Designing a nanobody against a DUF1488 family protein

The target is a DUF1488 family protein from Paraburkholderia, possibly one domain of it: MFDVPLLHIEDDVLFSYQIGGRVHQIQVTAQCLSAIFRSDGSQEGNEISVRENAEQILRVASDKVMRGALSPVRVNATDF

The starting binder is a nanobody: EVQLVESGGGLVQAGGSLRLSCVASGITSDNNFMAWYRQPPGNERDWVATILGDKISYADSVKGRFTVSRDNAKNTLYLQMNSLEPEDTATYYCWDFDNAIWGQGTLVTVSS

Structure prediction before any mutation:
């Protein structure tokens, strides 16, 4: 179970996660939650979508970090 | 070495108000990205509010009743809680997102 504290800024969901020995801020955009993960747009639905799709989210975020992305690392609909 | 200490919790009747404080100390990171969470008895911690610079977001269940503010001179984050309901009973924690640290928590009990 992905059990990291999640927080919201507007309709985006953010969390901290260790990638490559460093802590990164990861931002899952509202568009990603809606279009890719089919969230209903509620705060609870958005949190569930992040927890259920954490593996895909972290794969995208890890790729971006390896290519030099700085925090917050955005995971957007166009990354899928 | 950043430390967070919450205070201001207590027993209050429904409809009442409390103001919680979270004092940050240690090596400064400007404490720009902070959040409040709460843990009702026997439940998991739930997100309550976020502050990032001038952006503030609230959980739907507290919107209109709770207000986050900050006093940078005192390194203190506040949560003003109005129109309290028994469902607001919880231990309230502040969270420093950049440092990934919790405070110790302060208990709020709202009686009907």

The site centres on the target's strand residues L7, H8, I9, L14, F15, S16, V23 and Q25, with loop residues P5, L6 and E10 and helical residues Q43 and E47. The binder meets it with all three CDR loops and part of its framework. Numbering is sequential along each chain and follows no antibody scheme. Every structure and binding outcome here is computed, not measured.

Each candidate mutates the current lead, initially the starting binder, and is compared with it. Mutations always name binder residues.

1. Should we expect T28I to boost binding? T28, in CDR1, has no lasting contact with the target. No, a steep decline is predicted. I28 makes no lasting contact either, yet L52 loses the target's I9 and D98 loses its hydrogen bond to the target's Q25. The effect may travel through the loop's shape, but the contacts do not show how.

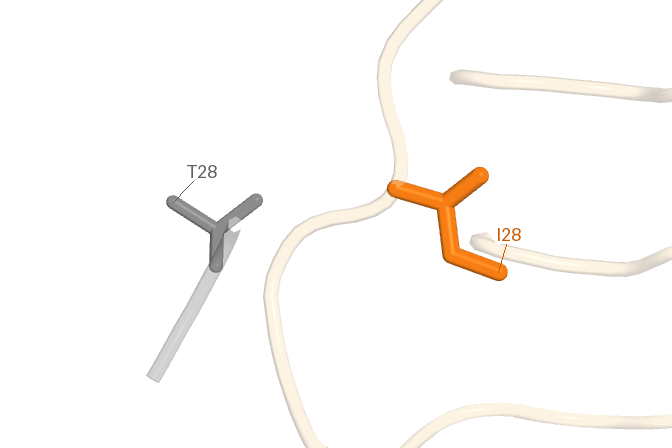
T28I with the old binder overlaid on the new pose, in the close-up colours of gray for the old side chain, orange for the new and blue for target residues, none of which is near enough to draw here. Dashes in these pictures mark polar contacts in a single prediction; a bond that most other predictions lack is treated as absent in the text.

2. Is predicted binding worse or better with F97L? F97, in CDR3, rests against the target's L7, L14, F15, S16 and Q25, and its backbone hydrogen-bonds to S16. Neither; it is about unchanged. Leucine covers the same residues and adds a backbone bond to Q25, while F33 loses the target's L7 and I9, and D98 its bond to Q25. The ring seems dispensable, but the lead stands.

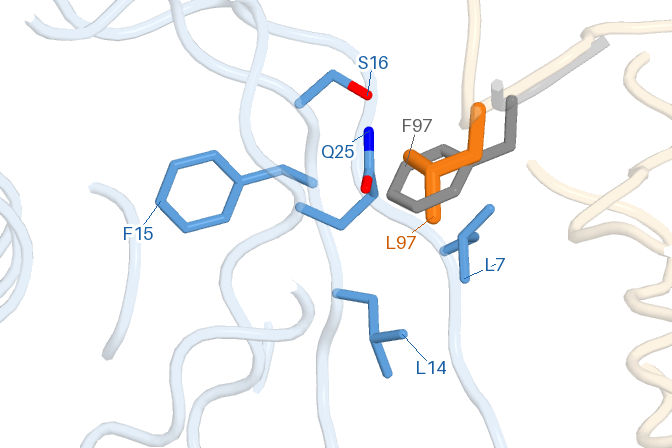
F97L beside target residues L7, L14, F15, S16 and Q25.

3. What happens when the binder carries S57G and F97Y? S57, in CDR2, hydrogen-bonds to the backbone of the target's E10, and F97 covers the patch around the target's L14. Binding probably deteriorates sharply. The candidate cannot be placed reliably on the target. Glycine removes a hydroxyl and tyrosine adds one, and either change could be responsible.

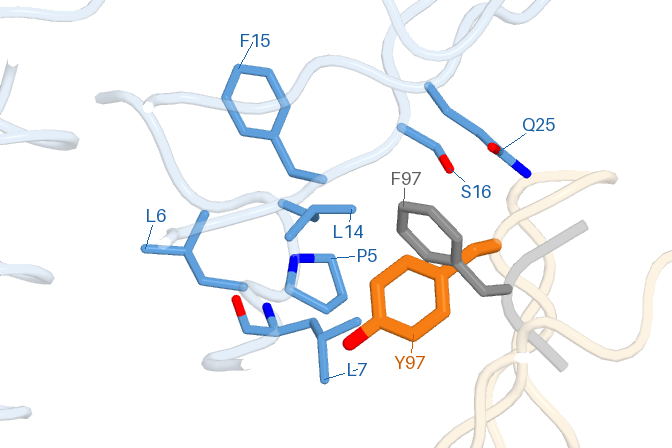
F97Y with target residues P5, L6, L7, L14, F15, S16 and Q25.

4. In which direction do F33V and L52I push binding? F33, in CDR1, lies against the target's L7, I9 and L14, and L52, in CDR2, against I9. Nowhere; the prediction stays put, and so does the lead. V33 reaches only L7, and I52 keeps I9. The binder's K55 gains a salt bridge to the target's E10 while F97 loses its backbone bond to S16, so gains and losses may cancel.

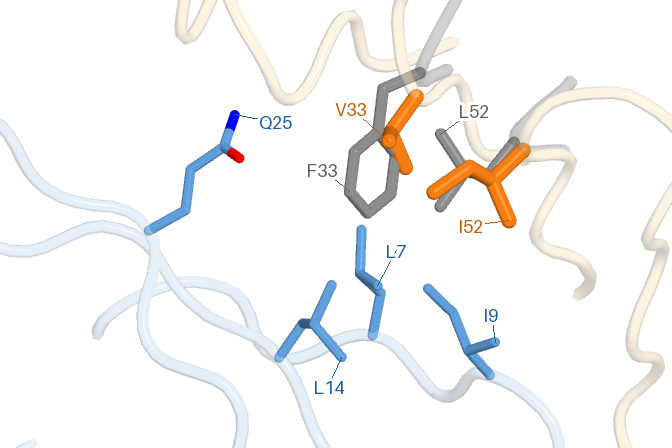
The F33V and L52I candidate near target residues L7, I9, L14 and Q25.

5. Are F33W and S57T likely to harm binding? F33 sits on the target's L7, I9 and L14, and S57 bonds to its E10 backbone. Yes, the predicted harm is severe. No dependable binding arrangement emerges. Tryptophan may be too bulky, or threonine's extra methyl may crowd the backbone bond; the pair cannot tell us which.

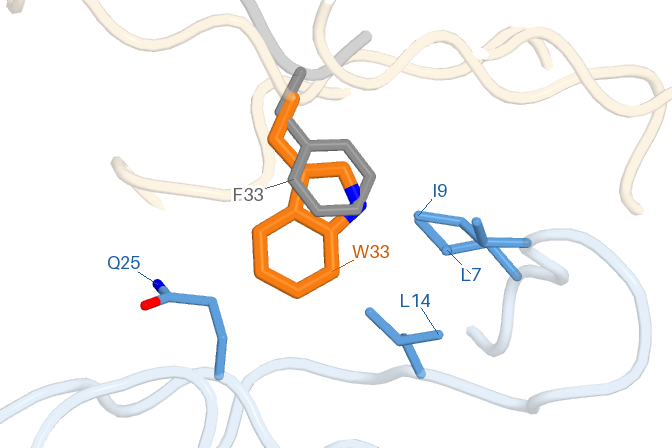
F33W beside target residues L7, I9, L14 and Q25.

6. How does D30S affect recognition of the target? D30, in CDR1, makes no persistent contact. Predicted recognition looks essentially the same. S30 also stays clear of the target, so the lost charge probably has little role in binding. The lead is unchanged.

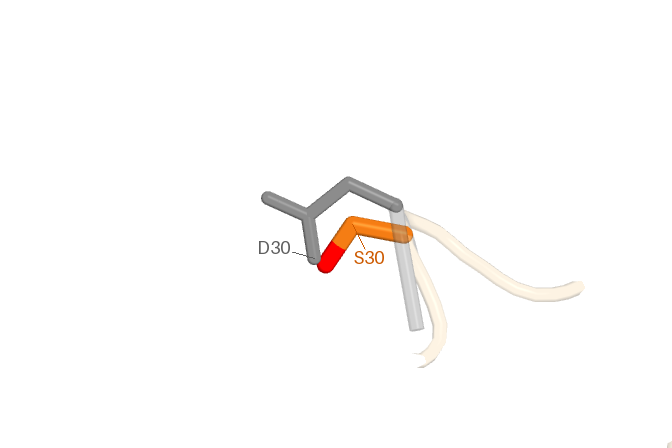
D30S, with no target residue close enough to be drawn.

7. Should we expect F33V alone to boost binding? The phenylalanine touches the target's L7, I9 and L14. Yes, a boost is likely, and this candidate becomes the current lead. Valine retains only L7, so added contact is not the explanation; perhaps a compact hydrophobic side chain lets the surfaces settle together more easily. In hindsight, L52I seems to have offset this benefit in candidate 4.

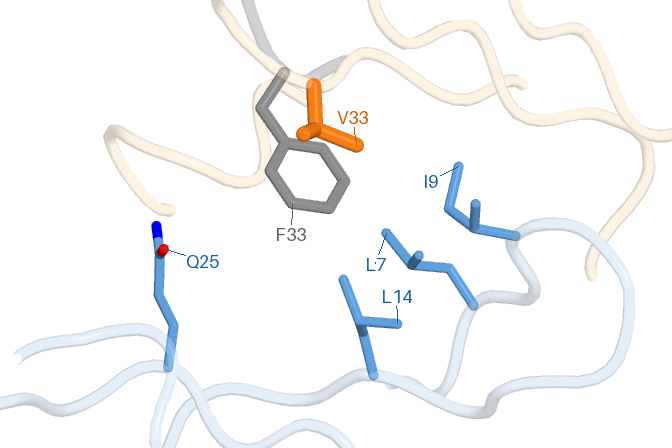
F33V near target residues L7, I9, L14 and Q25.

8. Is predicted binding worse or better with S57L and D98Y? S57 bonds to the target's E10 backbone, and D98, in CDR3, to its Q25. Much worse. L57 has no stable contact, Y98 merely leans on Q25, and the binder shifts. Its A100 reaches the target's V23, but framework residue Y37 loses its bond to the L6 backbone and W47 leaves L7 and H8. Trading polar partners for bulky side chains plausibly unseats the interface.

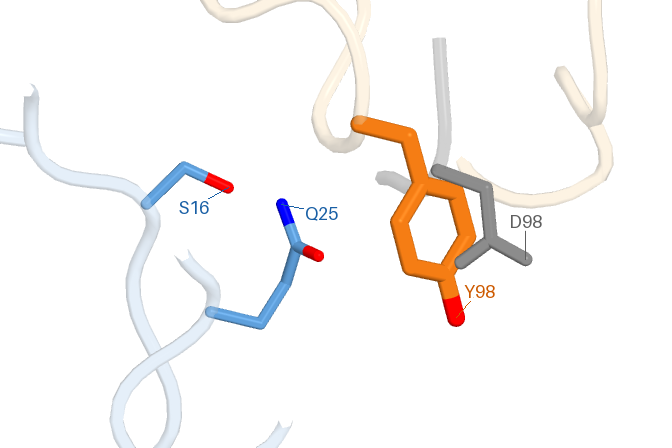
D98Y with target residues S16 and Q25.

9. What happens when the binder carries Y58L and D98N? Y58, in CDR2, hydrogen-bonds through its backbone to the target's Q43, and D98 bonds to Q25. Binding probably improves, and both mutations enter the current lead. L58 keeps the backbone bond, which needs no particular side chain, while N98 only grazes Q25. These contacts do not explain the gain, and this candidate alone cannot assign it to either mutation.

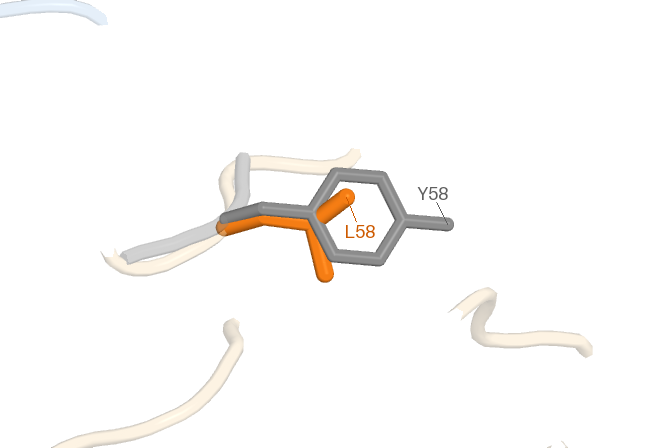
Y58L, with no target residue near enough to appear.

10. In which direction do T50L and N98Q push binding? T50, in CDR2, hydrogen-bonds to the backbone of the target's H8 and nestles against I9, while N98 only brushes Q25. Steeply downward, by prediction. The model finds no trustworthy placement. Leucine cannot make threonine's side-chain bond, a plausible cause, though the longer glutamine may contribute.

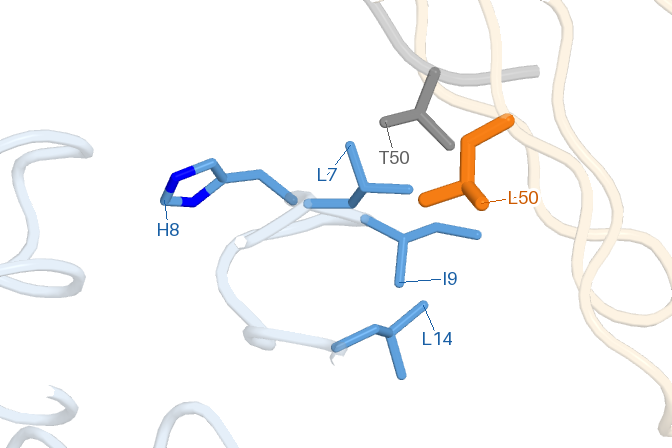
T50L beside target residues L7, H8, I9 and L14.

11. Is N98D, which restores the original aspartate, likely to harm binding? N98 has only a glancing contact with the target's Q25. No, it is likely neutral, and the lead keeps N98. Aspartate makes the same faint contact. Charge seems to matter little here, which points to Y58L as the source of the gain in candidate 9.

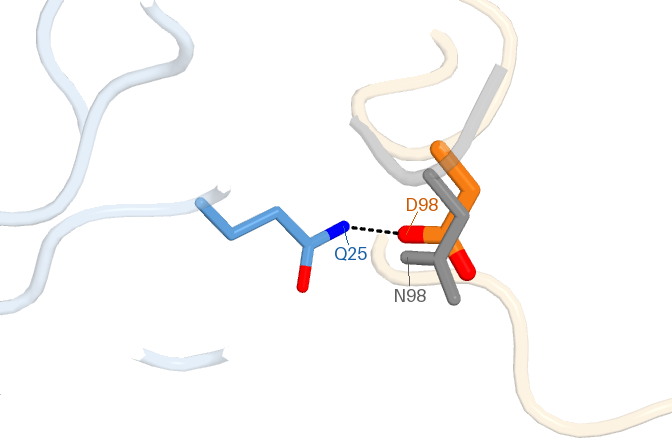
N98D next to the target's Q25.

12. How does T50V affect recognition? T50 bonds to the target's H8 backbone and touches I9. Predicted recognition suffers badly. The candidate has no reliable position on the target. Valine has nearly threonine's shape, with a methyl in place of the hydroxyl, so the hydrogen bond is probably what matters. That would also account for candidate 10.

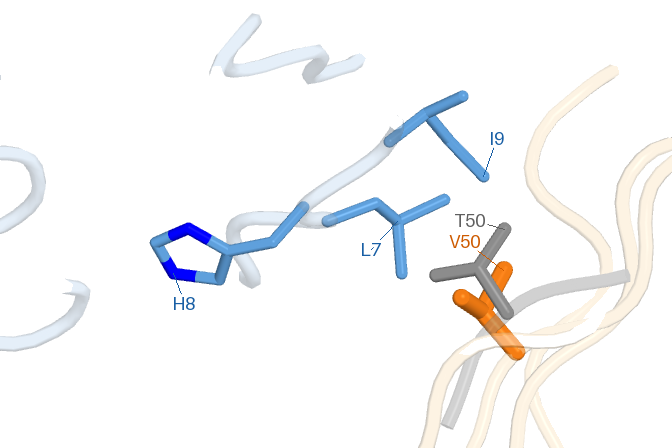
T50V with target residues L7, H8 and I9.

13. Should we expect K55R to boost binding? K55, in CDR2, just skims the target's I9 and E10. No, expect no real change, and the lead keeps lysine. Arginine does form a salt bridge with E10, but a charge pair at the edge of an interface may earn little, since water already satisfies both partners.

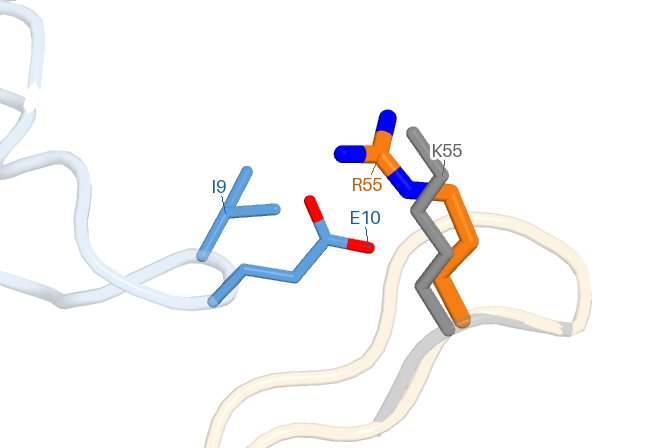
K55R near target residues I9 and E10.

14. Is predicted binding worse or better with V33N and L52A? In the current lead, V33 contacts the target's L7 and I9, and L52 contacts I9. Far worse. N33 hardly reaches I9 and L14, although A52 still meets I9. The binder's T50 gains L7 and K55 forms a salt bridge with E10, without rescuing the candidate. Both mutations thin the hydrophobic cover over this strand, a likely cost that we cannot divide between them.

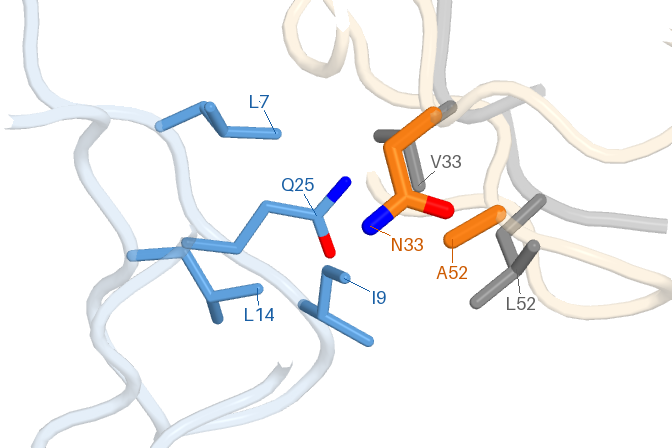
The V33N and L52A candidate by target residues L7, I9, L14 and Q25.

15. What happens when the binder carries S57W and F97R? S57 holds the target's E10 backbone, and F97 spans its L7, L14, F15, S16 and Q25. Binding probably deteriorates greatly. No credible complex is obtained. Tryptophan puts a large ring in place of a small hydroxyl, and arginine brings charge to a partly hydrophobic patch; either could be disruptive.

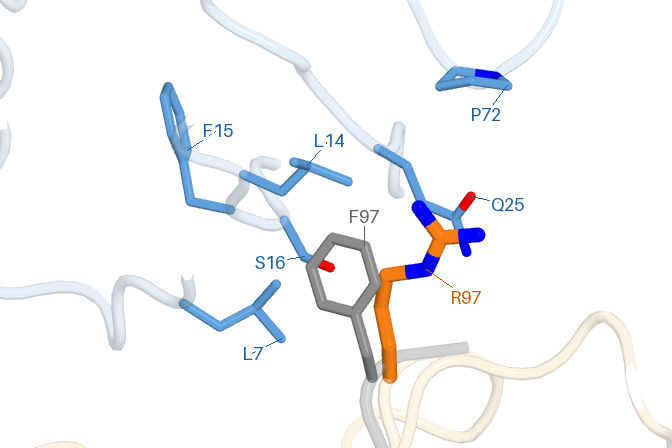
F97R overlaid on the earlier design's pose, with target residues L7, L14, F15, S16, Q25 and P72.

16. In which direction does S57P push binding? The serine hydrogen-bonds to the target's E10 backbone. Far downward, the prediction says. Proline touches the target's I9 instead, and the bond is gone. It has no hydroxyl and also constrains the binder's backbone, so there may be two costs.

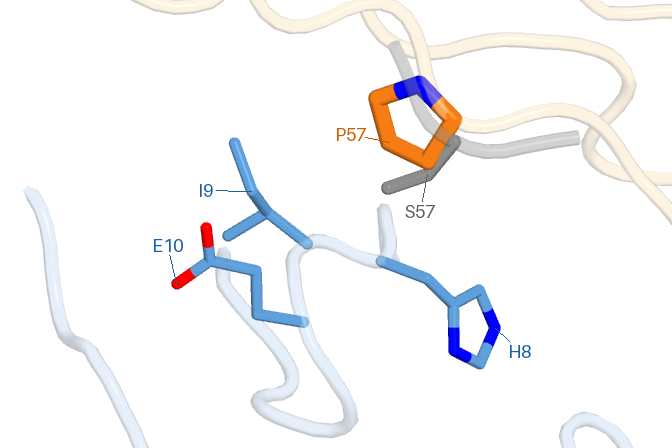
S57P beside target residues H8, I9 and E10.

17. Is S57V likely to harm binding? Again the starting point is serine's bond to the target's E10 backbone. Yes, it is likely harmful, though less so than proline. Valine rests on the target's I9 and K55 gains a salt bridge to E10, but neither appears to repay the lost bond. With both single substitutions predicted to hurt, position 57 becomes a suspect in candidates 3, 5, 8 and 15 too.

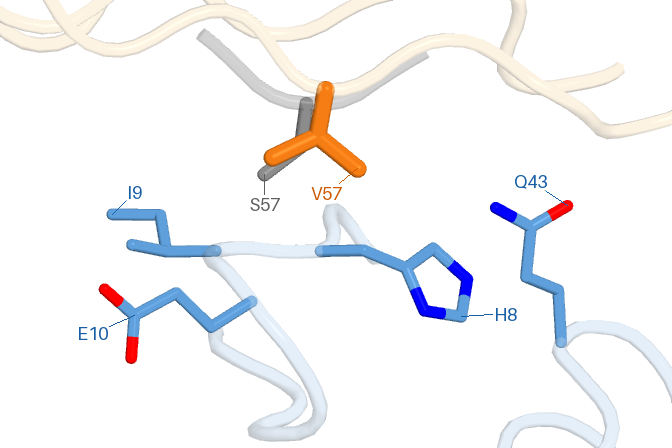
S57V with target residues H8, I9, E10 and Q43.

18. How does F97N affect recognition? F97 lies across the target's L7, L14, F15, S16 and Q25, with a backbone bond to S16. Predicted recognition improves, and this candidate becomes the current lead. N97 keeps L7 and the backbone bond, and adds side-chain hydrogen bonds to S16 and Q25. The binder's V33 now reaches L14 and T50 reaches L7, while W47 loses its contact with Q43. The amide probably suits the polar side of this patch, which leucine and phenylalanine side chains could only cover.

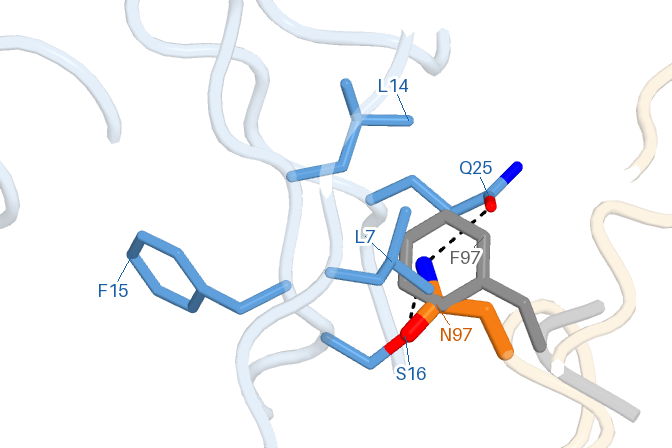
F97N among target residues L7, L14, F15, S16 and Q25.

19. Should we expect A59S to boost binding? A59, in CDR2, has only a marginal contact with the target's Q43. No, expect about the same, so the lead keeps alanine. Serine is just as marginal, and T50 loses its contact with the target's L7. The new hydroxyl apparently finds no useful partner.

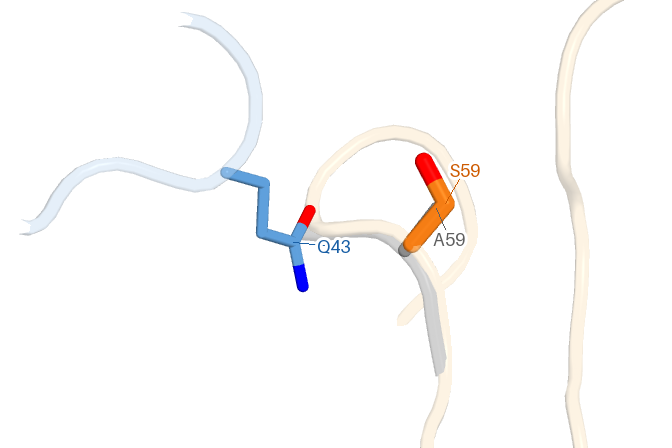
A59S next to the target's Q43.

The best design overall is candidate 18, which carries F33V, Y58L, F97N and D98N. Its modelled interface is confident, and it is predicted to bind far better than the starting binder.

Its sequence is: EVQLVESGGGLVQAGGSLRLSCVASGITSDNNVMAWYRQPPGNERDWVATILGDKISLADSVKGRFTVSRDNAKNTLYLQMNSLEPEDTATYYCWDNNNAIWGQGTLVTVSS

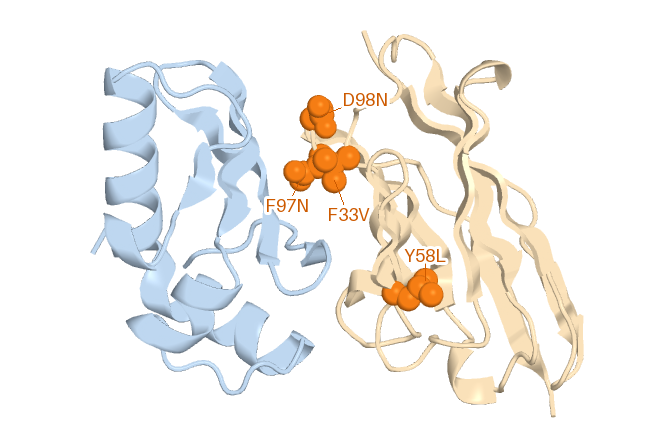
The whole final complex, with the target pale blue, the binder pale orange and side chains that differ from the start as orange spheres.

What, then, does this target want from a binder? The predictions favor small hydroxyl side chains facing its exposed backbone: threonine at binder position 50 for the target's H8, and serine at 57 for its E10. Every candidate that replaces either is predicted to bind worse, even the one with threonine at 57, although that comes paired with another mutation.

Over the target's L7, I9 and L14, the predictions favor modest hydrophobic side chains, valine at 33 and leucine at 52. At 97 they favor asparagine, which can hydrogen-bond to the target's S16 and Q25. Leucine appears preferable to tyrosine at 58, whose backbone joins that of D60 in bonding to the target's Q43. The binder's Y37, W95 and W102 gather on the target's P5, Y37 also bonds to the L6 backbone, and W47 covers L7 and H8. These contacts persist from start to finish, though no mutation tests them.

The predictions are largely indifferent to serine at 30 or 59, arginine at 55, and the choice of aspartate or asparagine at 98. They argue against trading the backbone-binding hydroxyls for hydrophobic contact, against making 33 polar while shrinking 52, and against isoleucine at 28, even though that position does not hold the target directly.